Researcher: The target is a bacterial nucleoside 2-deoxyribosyltransferase: MRIFIICSVRNVDAPYFDTVNAYARKLEIQGHRVHLPARDTNQNKPGITICRQNLENIRRADEVHIFYNGRSQGTHFDMGMAFSLGKPIVVVKNEPYGEGKSFPRMLDEWMVANGGTHSI

The starting minibinder is: GDDRVRVLARRFKDQIIVDIQELPEGQKSGWEVAGDLSFKTKSLKDEKKIKKLAEKFRKEILKAVKENGFELSEKRKEKLLDVLEELISQ

The two are predicted to dock like this:
């Protein structure tokens, strides 16, 4: 399948980068086509161009896999695009949350709401 | 079994895709991927062949769950088998 990875591109350390790249490589070894923005999107383009390219790659994806980072504005923007396009998701990394509304909670709800996905 | 582990399974064309998810230690929320598997299989209609293949896939999934430090209850193992039979038949 085609998989788009939502992840942080700016202000990430080497362990984070290594974790995200290793995950993408594992999916590619399993025969999936992976779009990883830090690797596959030209980050030197204007912000509107980057957002348009991410939108098109999300539109083409069969699934969106998310390394959630609550401090990343780009992560939330890409999540909004994936949500509006009705994409099924896999949350690779999340954050703990309390009883109130939050994006980490919404991600758990979204993942369970995927059509055709069974949770055991 | 462990309530810190869950298995997500779905079919995409001739693949059954499985994610093993965990709640990180000390957390009551925020599911994350701990492992993933993909099985190539065409849609089958023969009930005996479906059951045999589902048992094979379940064995591999349960091995991966154990490798990640978890165990499913017997009730959840039976639910997993039922789900795999359904996905194989689609």
């Amino acid at each position: 399948m085609r998989i788009f990875i939502i992840c942080s591109v700016r202000n990430v350390d080497a362990p984070y980068f290594d974790t995200v790249n290793a995950y993408a490589r594992k999916l590619e070894i399993q025969g999936h086509r992976v779009h990883l923005p830090a690797r596959d999107t030209n980050q030197n383009k204007p912000g509107i161009t980057i957002c348009r390219q991410n939108l098109e790659n999300i539109r083409r994806a069969d699934e969106v896999h998310i390394f959630y980072n609550g401090r990343s504005q780009g992560t939330h923007f890409d999540m909004g695009m994936a949500f509006s396009l009705g994409k099924p998701i896999v949350v690779v990394k999340n954050e703990p949350y309390g009883e109130g509304k939050s994006f980490p909670r919404m991600l758990d709800e979204w993942m369970v709401a995927n059509g055709g996905t069974h949770s055991i | 079994g462990d309530d810190r582990v869950r298995v997500l399974a779905r079919r995409f064309k001739d693949q059954i895709i499985v994610d093993i998810q965990e709640l990180p230690e000390g957390q009551k929320s925020g599911w994350e991927v701990a492992g993933d598997l993909s099985f190539k299989t065409k849609s089958l209609k023969d009930e005996k062949k479906i059951k045999k293949l589902a048992e094979k896939f379940r064995k591999e999934i349960l091995k991966a769950v154990k490798e990640n430090g978890f165990e499913l209850s017997e009730k959840r193992k039976e639910k997993l088998l039922d789900v795999l039979e359904e996905l194989i038949s689609q």

Modeller: All structures and binding effects here are computed predictions, not experimental measurements.

Researcher: What does Q21L do in the binder's second strand?

Modeller: Predicted binding is stronger, and this mutant becomes the template. Leucine gives up glutamine's hydrogen bond to the target's V91 backbone but still rests against M111, which probably suits a nonpolar neighbour. Binder V33 gains a backbone hydrogen bond with target V91.

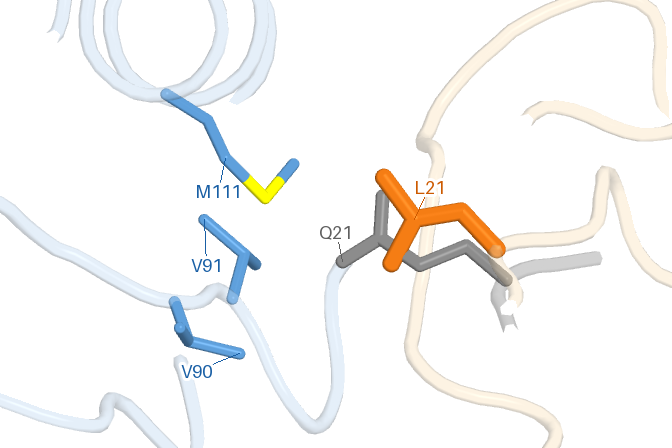
Q21L near target V90, V91 and M111, with the old side chain gray, the new one orange and target residues blue. Each close-up shows one of several predicted models, with close polar atoms joined by dashes; the discussion ignores those that don't recur across predictions.

Researcher: And E32M+V33I, in the third strand?

Modeller: Predicted affinity is lower. Methionine loses the salt bridge to target K93 and the hydrogen bond to N94's backbone. Isoleucine adds packing against target Y23 and V90 but loses backbone pairing with V91. Either substitution could be responsible.

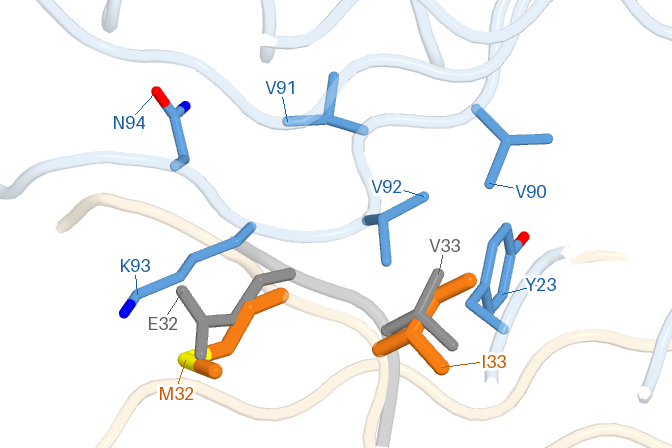
E32M+V33I beside target Y23 and V90 through N94.

Researcher: What about V7T+E32H?

Modeller: This mutant is predicted to bind far more weakly. In the template, V7 pairs with target I120, and E32 engages target K93 and N94. The mutant cannot be placed reliably, so its contacts offer no explanation.

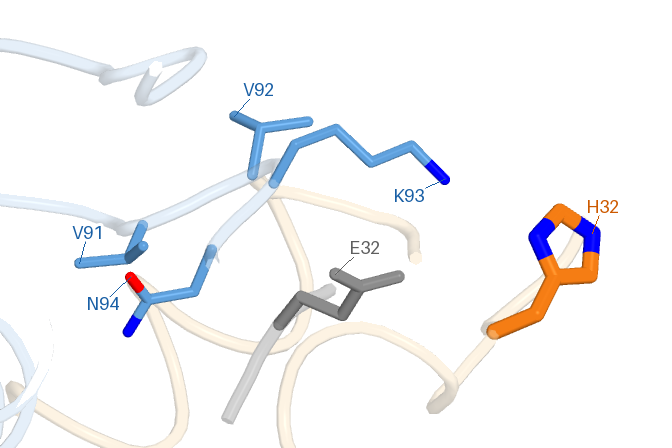
E32H laid onto the template's pose, near target V91 through N94.

Researcher: How does S29G+V33M fare?

Modeller: It is expected to enhance affinity, and both substitutions are carried forward. Glycine gives up the loop serine's hydrogen bond and packing with target Y97. Methionine reaches target Y23 while preserving backbone pairing with V91 and V92. Its flexible side chain may fit this hydrophobic patch well, though neither substitution is tested alone.

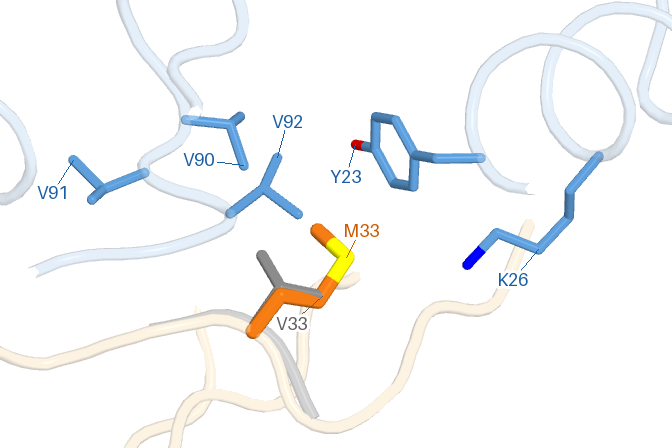
V33M among target Y23, K26, V91 and V92.

Researcher: What happens with G30A+E32D?

Modeller: Predicted binding is much weaker. Alanine trades glycine's backbone hydrogen bond to target D108 for packing against N94 and Y97, and binder M33 loses its pairing with target V91. Aspartate still bonds to target N94 and forms a salt bridge with K93. The loop may need glycine's flexibility, but the shorter acid could also matter.

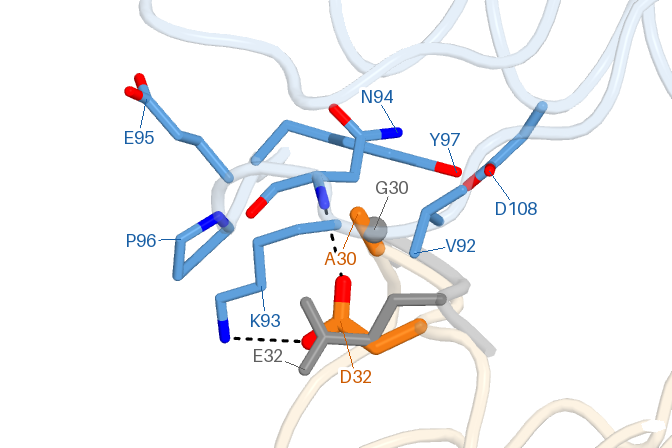
G30A+E32D near target K93, N94, Y97 and D108.

Researcher: And V7Y+E32V?

Modeller: Predicted affinity is far lower. Tyrosine adds packing against target I120, while binder R76 loses its own. Valine cannot make glutamate's hydrogen bond to target N94, and backbone bonds to target D108 and V91 also disappear. The binder's third strand may sit less securely, although the two effects cannot be separated.

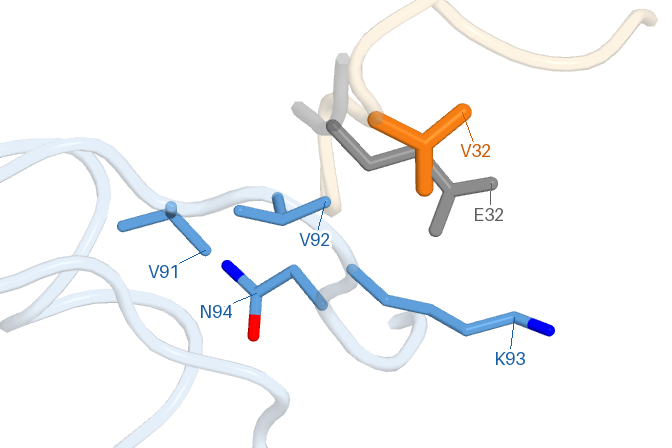
E32V alongside target V91 through N94.

Researcher: What does E32P+E86Q do?

Modeller: It is expected to reduce affinity. Proline loses the contacts with target K93 and N94, and its ring generally suits strands poorly. Binder position 86, in the second helix, only grazes target H118 either way, making proline the likelier cause.

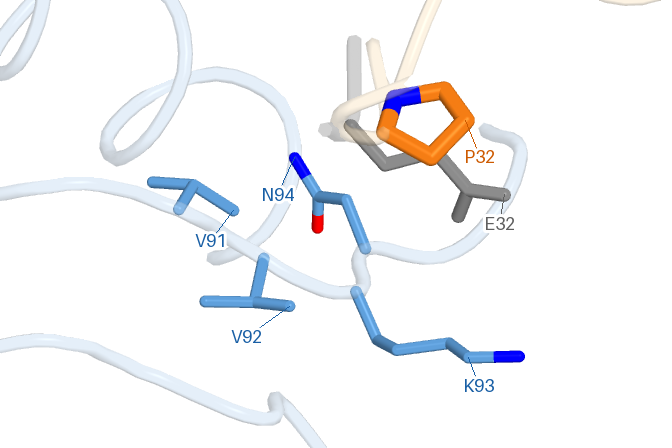
E32P beside target V91 through N94.

Researcher: How about F12I+D36K?

Modeller: The pair is predicted to bind much more weakly. Isoleucine touches target E63 instead of M1 and D62. Lysine abandons aspartate's salt bridge to target K26 and hydrogen bond to Q30, instead lying against L27 and pairing with E63. Repulsion from target K26 may contribute, as may the lost aromatic packing.

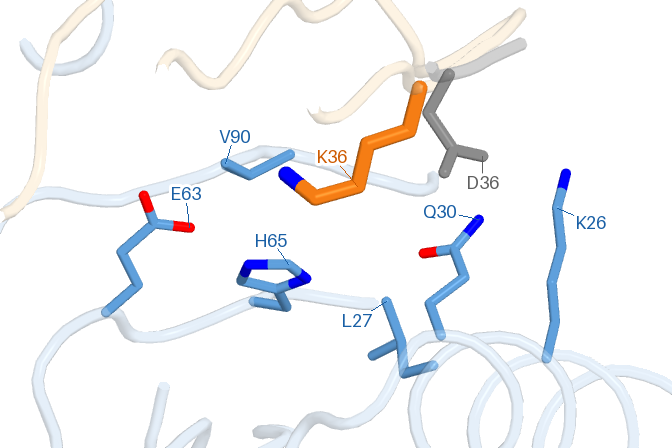
D36K among target K26, L27, Q30 and E63.

Researcher: What about A9P, in the first strand?

Modeller: Predicted binding is weaker. Proline retains a backbone hydrogen bond with target H118 and adds packing against H118 and I120. However, binder L8 loses contact with target M111, and binder R10 with target T117, suggesting that the rigid ring disturbs the strand.

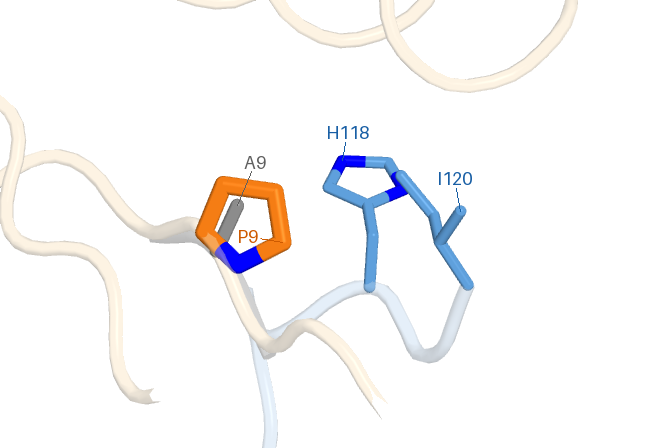
A9P next to target H118 and I120.

Researcher: And A9L?

Modeller: Predicted affinity is essentially unchanged, so the template stays. Leucine makes the same backbone hydrogen bond with target H118 as alanine and adds no contact.

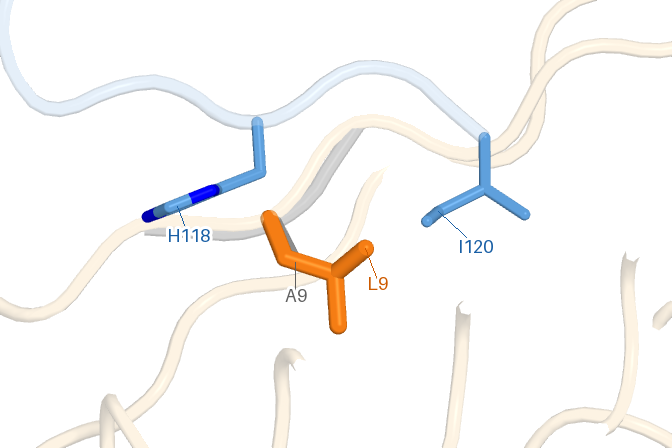
A9L next to target H118 and I120.

Researcher: What comes of R6Y+R76L?

Modeller: Predicted affinity is lower. Binder position 6 only brushes the target with either residue. Leucine in the second helix still touches target I120 but cannot make arginine's hydrogen bond to its backbone. That loss may matter, though binder L8 also parts from target M111.

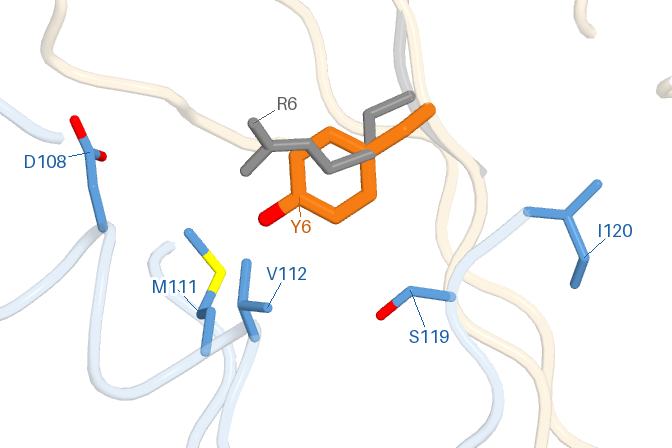
R6Y near target M111, V112, S119 and I120.

Researcher: And L8V+Q27R?

Modeller: Predicted binding is about the same, and neither substitution is kept. The shorter valine touches target S119 but no longer M111 or T117, while arginine in the loop reaches target E95 as well as P96. Gains and losses may cancel.

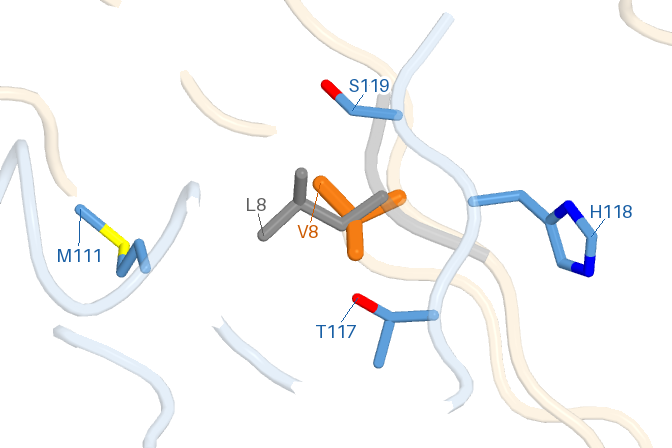
L8V beside target M111, T117 and S119.

Researcher: What does F12R do?

Modeller: It leaves predicted affinity about level and is not adopted. Arginine keeps the packing against target M1 and exchanges contact with D62 for a salt bridge to E63. An aromatic ring therefore seems dispensable at this first-strand position.

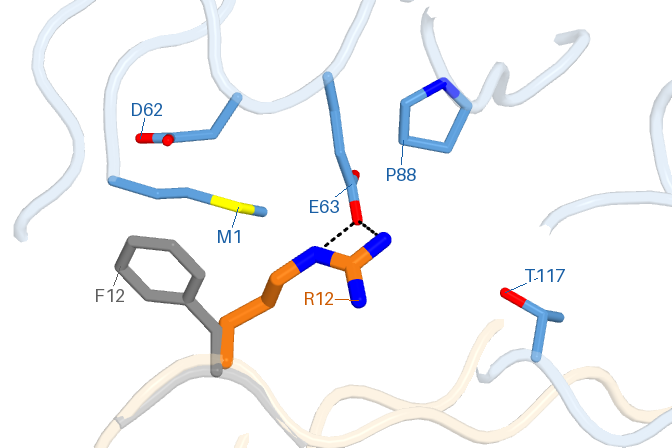
F12R near target M1, D62 and E63.

Researcher: How does A9L+D36N fare?

Modeller: It is predicted to bind more tightly and becomes the template. Asparagine replaces the salt bridge to target K26 with a hydrogen bond and packing, and still bonds to Q30. Binder I17 and S38 gain contacts with target H32 and Q30, respectively, while leucine keeps the pairing with target H118. Since A9L alone is neutral, D36N probably supplies the gain, at least alongside leucine.

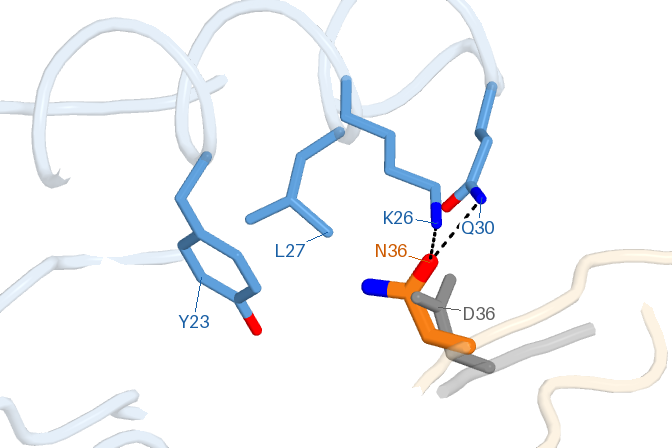
D36N beside target Y23, K26, L27 and Q30.

Researcher: What about V7I?

Modeller: Predicted binding is much as before, so valine stays. Both residues hydrogen-bond with target I120 through the backbone, which an extra side-chain carbon apparently leaves undisturbed.

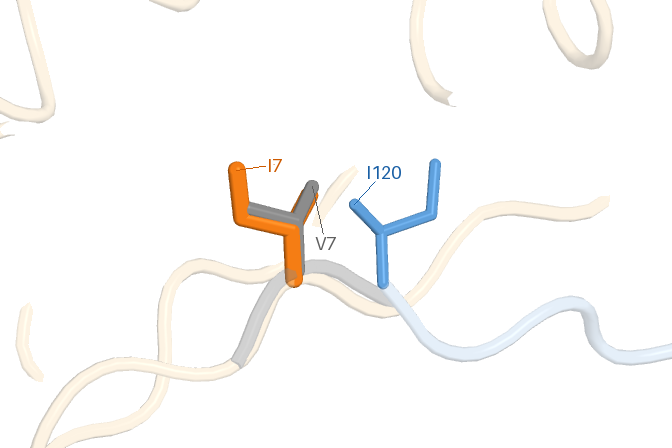
V7I next to target I120.

Researcher: And D19R, in the second strand?

Modeller: It is expected to reduce affinity. Arginine still touches target V90 and adds a salt bridge to E63, but binder R10, Q15 and I17 lose contacts with target T117, Q30 and H32, respectively. Accommodating the long side chain may cost more than the charge pair returns.

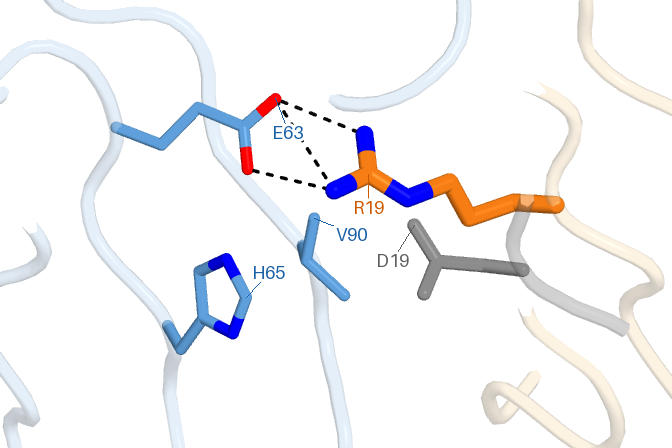
D19R among target E63, H65 and V90.

Researcher: Which design is best overall?

Modeller: The one carrying A9L+Q21L+S29G+V33M+D36N, whose predicted binding is far stronger than the starting design's: GDDRVRVLLRRFKDQIIVDILELPEGQKGGWEMAGNLSFKTKSLKDEKKIKKLAEKFRKEILKAVKENGFELSEKRKEKLLDVLEELISQ

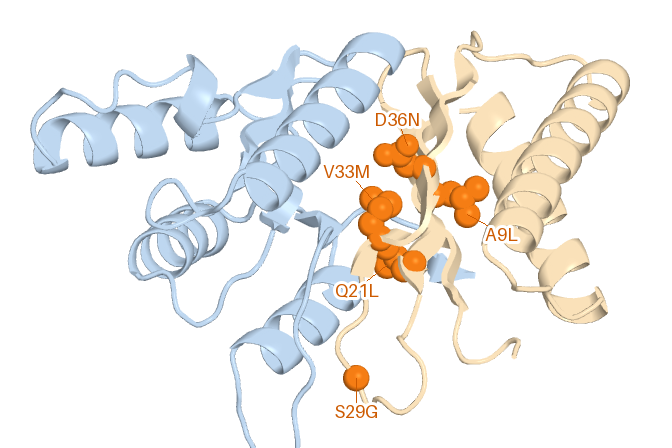
The final complex, with the target pale blue, the binder pale orange and side chains that differ from the start as orange spheres.

Researcher: What does this target want from a binder?

Modeller: The predictions favor backbone pairing along two target strands: binder positions 7 and 9 with target I120 and H118, and position 33 with target V91 and V92. The binder's second helix covers target H118 and I120 with nonpolar side chains, while its R76 supplies a hydrogen bond.

Around that frame, they favor leucine at binder position 21 against target M111 and, judging from paired substitutions, methionine at 33 against target Y23 and a neutral amide at 36 beside target K26 and Q30. Binder G30 and E32 look worth keeping: every mutant replacing E32 has lower predicted affinity, though each also carries another substitution.

They disfavor proline in the pairing strands and give no reason to add positive charge toward target E63, since mutants forming that salt bridge from binder positions 12, 19 or 36 are predicted to bind either about as tightly or more weakly.